Biochemist: A phenylalanine on a target helix sits amid this site, flanked by arginines. The target is a radical SAM protein from a Euryarchaeota archaeon, possibly just one domain: MKVVILDGYVDEPSNFGVPPYISPYPRYVAGAVRDAGHEWEYVTIDRVRAGHPVAGDLLVLISGPIVPGKYLRSLPISEKEIVHHASAFTGPRVFGGPLARFRYYDDSLIQPFDWVALRDLDAAVYDHLMTGEWTHRDKTMEEWDRWALLGADVVRDRTRFLPDAAD

The starting design is an 80-residue minibinder: GKSLDVDYAAVENMNPEEVAKLLQEKLDFFVEHVKKNGFDREFAQKFFYILDRVLHMLPHDPEKRQIVWDYMDKFLELIH

In silico complex, binder last:
């Protein structure tokens, strides 16, 4: 199974030469997918806007707060884009990140999703891949350490796609 | 605390009572802000993002993480 991890950004992408807080969501989801014995593809919303397909067997869509005027080069995924990409995807779809837990949005935002992760997104994805069921749970300390290690490659890829004045 | 600013690097070294005090101070600031200025969704989202970020500074501390989850639930109840 191939899990597409669509990073809609949880925080402002780093400024040139000064890295900001790097959200843990893509790393831990990728780690959980690998621990479940499956493959992942990491895609940013900027890559999708540039024409990169959102293709896989399971969609994990990550979105955080929308903070107007704070983003220098990259806008976080909009609620309209969330609905669009989730509705166009064939297969199971889970919505995660701070926006998903915040839940102060129109119910139409979540209509295309099979699950909205209100606890740890990585744990919900892992449980679904292992059992077919969705859960609301914290990951254990052992899962925390294991998924941080197994998902480390996604941190390297995210750094390549974050702030590049030339690219 | 008289702002939403958080020293995220310091959170790892806080004991559970200090985490609870920090989060209560930030919640009290949010409530006072709403009383003076009215509810604003973007400000509320920013506050919730701060809670999410605090949560991720506590990877190996289930007691402190539960305190953060409890404050997230309290906040969501307050604004809904």
């Amino acid at each position: 199974m191939k899990v597409v991890i669509l990073d809609g950004y949880v925080d402002e992408p780093s400024n040139f030469g000064v890295p900001p807080y790097i959200s843990p969501y893509p790393r831990y989801v990728a780690g959980a997918v690998r621990d479940a014995g499956h493959e992942w593809e990491y895609v940013t919303i900027d890559r999708v806007r540039a024409g990169h397909p959102v293709a896989g067997d399971l969609l994990v869509l990550i979105s955080g707060p929308i903070v107007p005027g704070k983003y220098l080069r990259s806008l976080p995924i909009s609620e309209k884009e969330i609905v669009h990409h989730a509705s166009a995807f064939t297969g199971p779809r889970v919505f995660g990140g701070p926006l998903a837990r915040f839940r102060y949005y129109d119910d139409s935002l979540i209509q295309p999703f099979d699950w909205v992760a209100l606890r740890d997104l990585d744990a919900a994805v892992y449980d679904h891949l292992m059992t077919g069921e969705w859960t609301h749970r914290d990951k254990t300390m052992e899962e925390w350490d294991r998924w941080a290690l197994l998902g480390a490659d996604v941190v390297r890829d995210r750094t390549r796609f974050l702030p590049d004045a030339a690219d | 605390g008289k702002s939403l600013d958080v020293d995220y690097a310091a959170v790892e070294n806080m004991n559970p009572e200090e985490v609870a005090k920090l989060l209560q101070e930030k919640l009290d600031f949010f409530v006072e802000h709403v009383k003076k200025n009215g509810f604003d969704r973007e400000f509320a989202q920013k506050f919730f993002y701060i809670l999410d970020r605090v949560l991720h500074m506590l990877p190996h501390d289930p007691e402190k993480r539960q305190i953060v989850w409890d404050y997230m639930d309290k906040f969501l109840e307050l604004i809904h």

Structural biologist: That is the target's Phe102, which the binder's third and fourth helices both touch. All structures and effects on binding here are computed, not measured.

Biochemist: Do the binder mutations His60→Phe and Arg65→Thr improve predicted affinity?

Structural biologist: His60, in a loop, touches the target's Met141 and hydrogen-bonds to Asp145. Arg65, on helix four, pairs with the target's Asp120 and rests on Trp144. No, predicted affinity is far poorer, with no reliable pose. Either lost polar contact could be responsible.

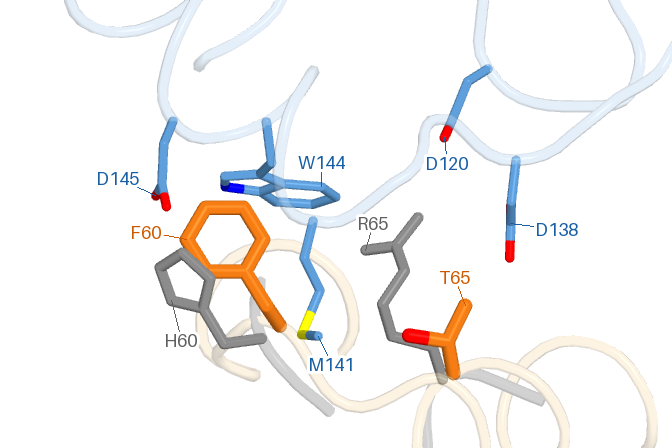
His60→Phe and Arg65→Thr overlaid on the earlier pose, with old side chains gray, new ones orange, and target residues including Asp120 and Asp145 blue. Throughout, dashed lines are the polar contacts of just the one model drawn; only those that persist from model to model count as bonds in the text.

Biochemist: Would Glu42→Trp with Asp52→Gln be expected to raise or lower binding?

Structural biologist: Both lie on helix three. Glu42 touches the target's Pro68, while Asp52 hydrogen-bonds to its Tyr25 and pairs with Arg101. The mutations are predicted to lower binding greatly. No convincing pose emerges; added bulk or lost charge might explain it.

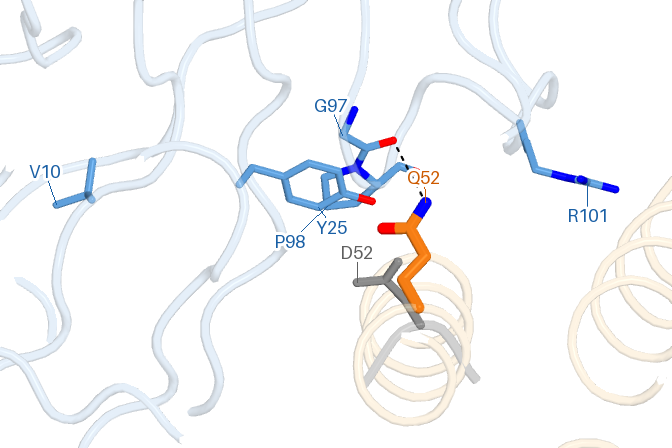
Asp52→Gln near the target's Tyr25 and Arg101.

Biochemist: Is the Gln45→Arg, His80→Asp variant predicted to retain less affinity?

Structural biologist: Gln45, on helix three, meets the target's Phe102, and the terminal His80 meets its Arg103 and Tyr104. Yes, it is predicted to retain less. Its placement is uncertain, so the cause is unclear.

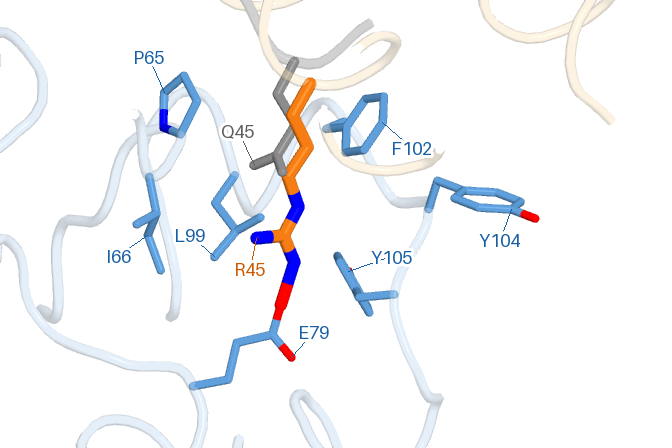
Gln45→Arg near the target's Phe102 and Tyr104.

Biochemist: Is Asp52→Arg with Arg65→Ile harmful or helpful?

Structural biologist: The original residues form salt bridges with the target's Arg101 and Asp120, respectively. Very harmful, the prediction says, with no dependable pose. Putting a positive charge beside Arg101 may compound the loss of those bridges.

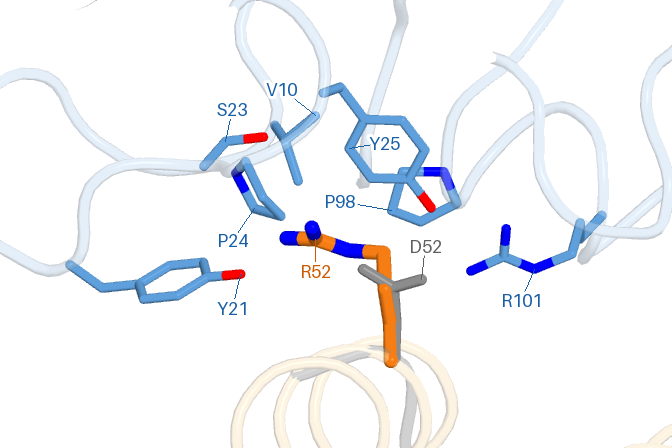
Asp52→Arg overlaid on the earlier pose, near the target's Tyr25 and Arg101.

Biochemist: Where does Glu42→Asp with Phe48→Tyr stand against the best design so far?

Structural biologist: Glu42 touches the target's Pro68, and Phe48, on helix three, lies against its Pro98, Arg101 and Phe102. Predicted binding is about level. Those contacts persist, probably because both changes are conservative. Tyr48 adds a hydrogen bond to Arg101 without evident benefit, and the starting design stays.

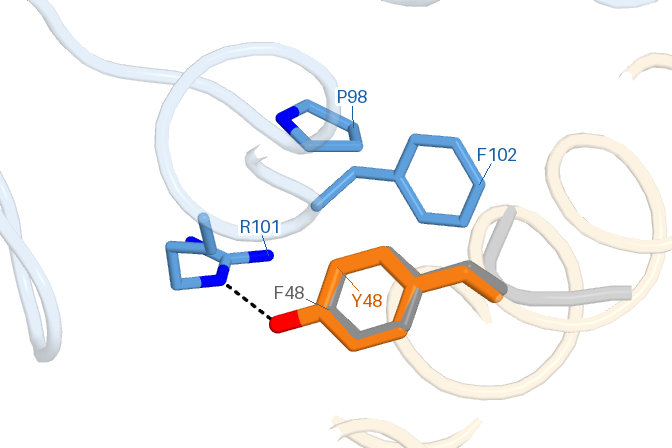
Phe48→Tyr beside the target's Pro98, Arg101 and Phe102.

Biochemist: If we make Arg65→Ser and Ile79→Val, do we lose predicted affinity?

Structural biologist: Arg65 reaches the target's Asp120 and Trp144, while Ile79, on helix four, contacts its Phe102 and Tyr104. Yes, predicted affinity falls steeply, and the pose is unresolved. The shorter side chains may fail to reach their partners.

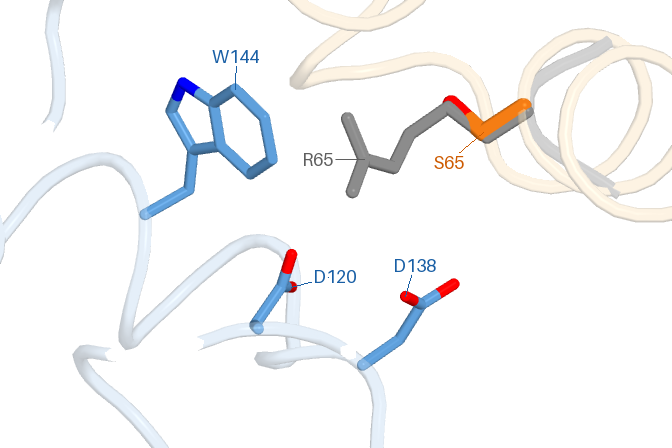
Arg65→Ser overlaid on the earlier pose, near the target's Asp120 and Trp144.

Biochemist: Do Arg41→Ile and Glu42→Leu give better computed affinity?

Structural biologist: Arg41, on helix three, pairs with the target's Glu79 and hydrogen-bonds to the Tyr104 backbone; Glu42 touches its Pro68. No, computed affinity is much poorer, with no trustworthy pose. Isoleucine cannot make arginine's polar contacts, though Leu42 may share the blame.

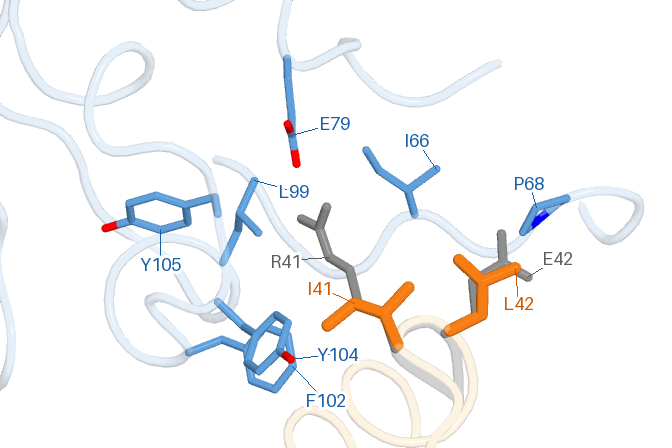
Arg41→Ile and Glu42→Leu overlaid on the earlier pose, near the target's Pro68, Glu79 and Tyr104.

Biochemist: Would Glu42→Lys with Arg65→Glu be expected to raise or lower binding?

Structural biologist: These reverse the charges next to the target's Pro68 and Asp120. Modelled binding drops sharply, without a settled pose. Glu65 could repel Asp120. Every replacement of Arg65 so far has fared badly, although always alongside another mutation.

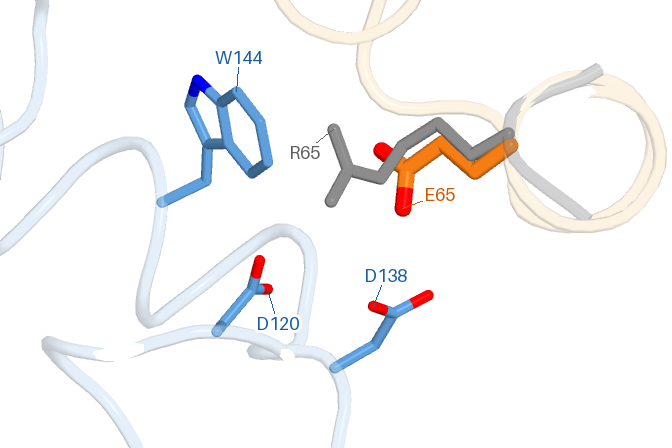
Arg65→Glu overlaid on the earlier pose, near the target's Asp120, Asp138 and Trp144.

Biochemist: Is the Phe48→Ile, Leu55→Tyr variant expected to retain less affinity?

Structural biologist: Phe48 contacts the target's Pro98, Arg101 and Phe102, whereas Leu55, also on helix three, only grazes Arg101. No, it is predicted to hold more, and becomes the best design so far. The binder shifts: Ile48 trades the target's Arg101 for Tyr104, and Tyr55 hydrogen-bonds to its Asp120 and leans on Trp144. The binder's Asp52 loses its salt bridge. Tyrosine's longer reach and hydroxyl plausibly help, but the two mutations' effects cannot be separated.

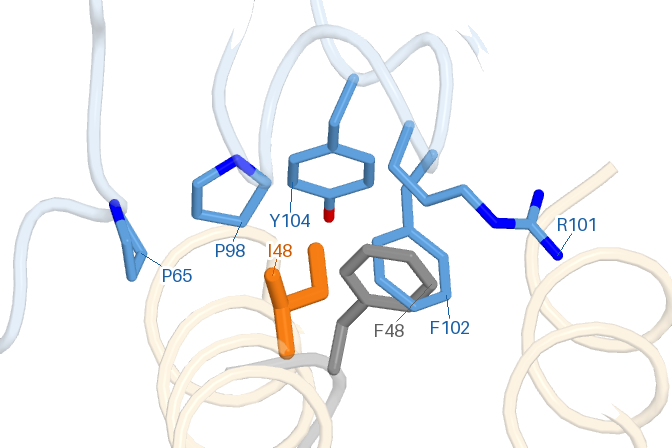
Phe48→Ile among the target's Pro98, Phe102 and Tyr104.

Biochemist: On that new background, is Trp69→Ser with Ile79→Leu harmful or helpful?

Structural biologist: Trp69, on helix four, lies against the target's Arg101, Arg119 and Asp138, and Ile79 now touches only its Tyr104. Very helpful, by prediction, so both are carried forward. Ser69 hardly contacts anything, while Leu79 reaches the target's Phe102 as well as Tyr104. The binder's Asp73 gains a salt bridge to the target's Arg119, and the binder's Tyr49 a hydrogen bond to the target's Glu12 backbone. Removing the bulky ring may let the helix settle against this charged patch, or leucine may simply fit better.

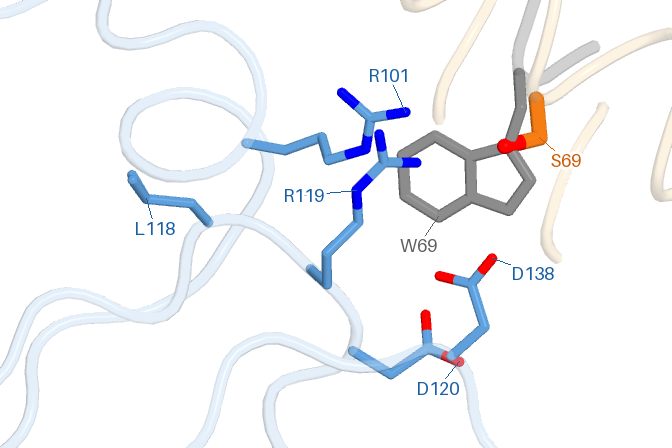
Trp69→Ser near the target's Arg101, Arg119 and Asp138.

Biochemist: Where does Tyr49→Phe with Asp52→Phe stand against that design?

Structural biologist: Tyr49, on helix three, lies along the target's Val10, Asp11, Glu12 and Tyr21, hydrogen-bonding to Glu12. Asp52 still hydrogen-bonds to the target's Tyr25. The variant is predicted to be far behind. Both phenylalanines make packing contacts, but those hydrogen bonds vanish, as does the binder's Arg41 salt bridge. A large ring may suit position 52 poorly.

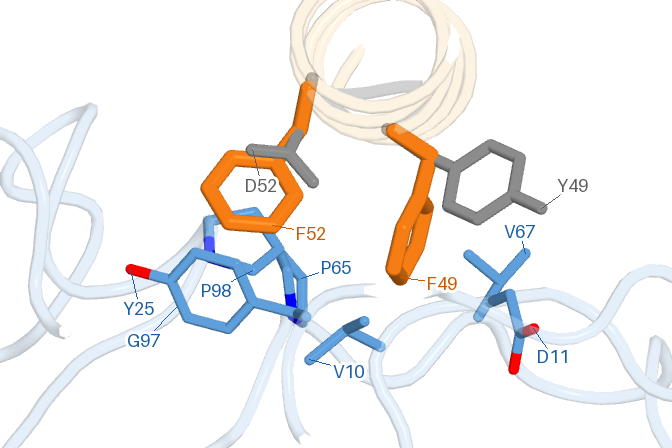
Tyr49→Phe and Asp52→Phe near the target's Val10, Asp11 and Tyr25.

Biochemist: If we make Gln45→Leu and Leu76→Pro, do we lose modelled affinity?

Structural biologist: Gln45 now touches the target's Pro65 and Tyr104, and Leu76, on helix four, its Phe102 and Arg103. Yes, predicted affinity falls. Leu45 keeps the same partners, but Pro76 loses Arg103. The binder's Leu79 leaves the target's Phe102, and the binder's His80 loses its hydrogen bonds to the target backbone. Proline may disturb the helix end, though Leu45 could also matter.

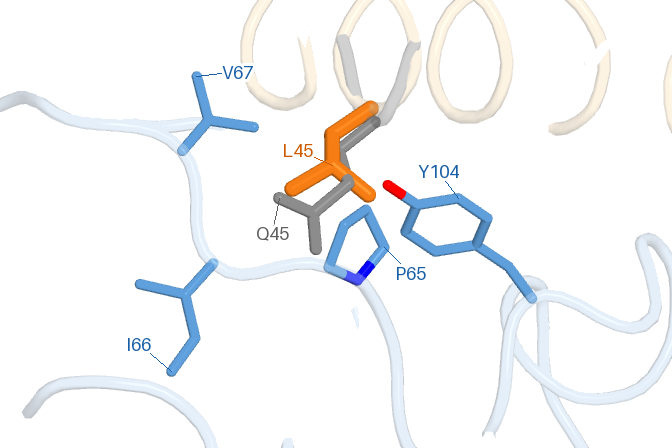
Gln45→Leu beside the target's Pro65 and Tyr104.

Biochemist: Do Arg41→Trp and His80→Trp give better predicted affinity?

Structural biologist: Arg41 pairs with the target's Glu79, and His80 hydrogen-bonds to the backbone of its Phe102 and Arg103. No, predicted affinity is far poorer, with no credible pose. Tryptophan may be too bulky at either position.

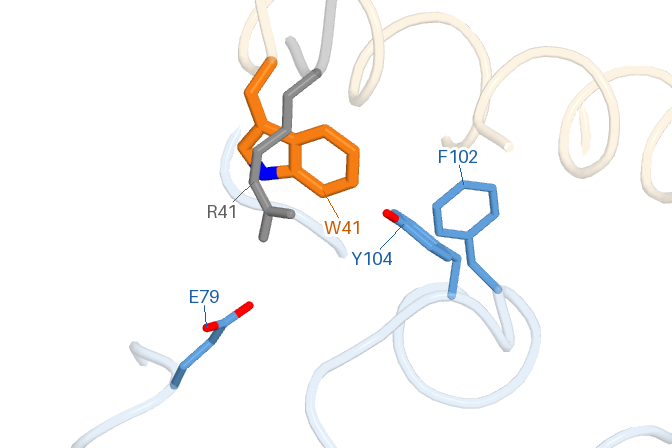
Arg41→Trp near the target's Glu79 and Tyr104.

Biochemist: Would Phe75→Val with Leu76→Pro be predicted to raise or lower binding?

Structural biologist: These helix-four neighbours both touch the target's Phe102, and Leu76 also meets its Arg103. Neither; predicted binding is about unchanged, and they are not adopted. Both replacements still touch Phe102, although some nearby contacts disappear. Proline is therefore tolerable here, which suggests the earlier drop involved Leu45 or that particular combination.

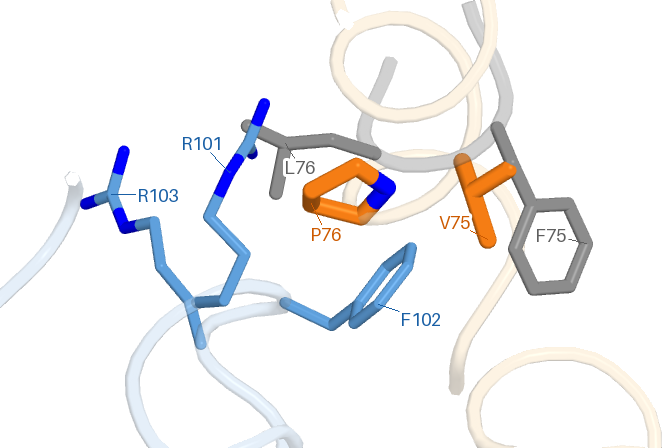
Phe75→Val and Leu76→Pro beside the target's Phe102 and Arg103.

Biochemist: Is the Arg41→Lys, Tyr49→Phe variant expected to retain less affinity?

Structural biologist: Arg41 pairs with the target's Glu79, and Tyr49 hydrogen-bonds to its Glu12. No, it is predicted to retain about the same, and the best design so far stays. Lys41 lacks the salt bridge but makes a backbone hydrogen bond with the target's Tyr104, while Phe49 still lies along its Val10, Asp11 and Glu12. The hydroxyl seems dispensable, pointing to Phe52 as the likelier cause of the earlier large loss.

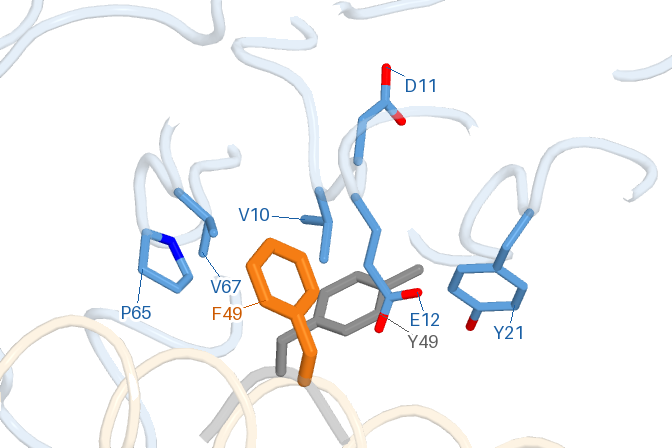
Tyr49→Phe beside the target's Val10, Asp11 and Glu12.

Biochemist: Which design is best overall?

Structural biologist: The one carrying Phe48→Ile, Leu55→Tyr, Trp69→Ser and Ile79→Leu, confidently placed and predicted to bind far better than the start: GKSLDVDYAAVENMNPEEVAKLLQEKLDFFVEHVKKNGFDREFAQKFIYILDRVYHMLPHDPEKRQIVSDYMDKFLELLH

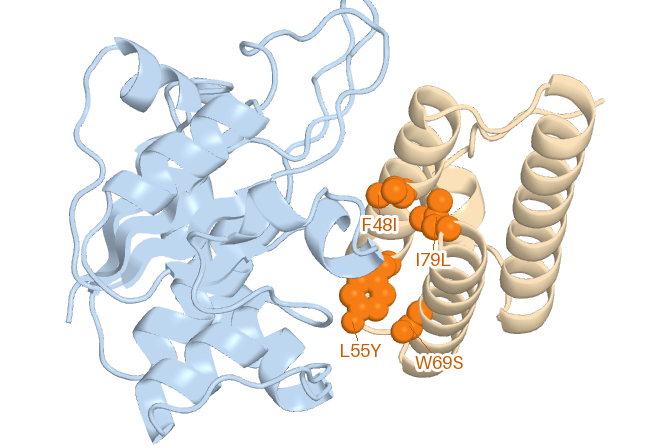
The final complex, with the target pale blue, the binder pale orange and the mutated side chains as orange spheres.

Biochemist: What does this target want from a binder?

Structural biologist: The predictions favor nonpolar side chains around the target's Phe102 and Tyr104, notably the binder's Ile48 and Leu79, with some latitude at 75 and 76. They favor Tyr55 reaching the target's Asp120 and Trp144, and a small residue at 69 with Asp73 facing the target's Arg101 and Arg119. Either tyrosine or phenylalanine serves at binder position 49, and arginine or lysine at 41.

They also favor keeping the binder's Asp52 against the target's Tyr25, Arg65 against its Trp144, and His60 and His80 as hydrogen-bonding partners. Avoid replacing those, or putting hydrophobic residues at 41. Because mutations came in pairs, each single-position preference remains an inference.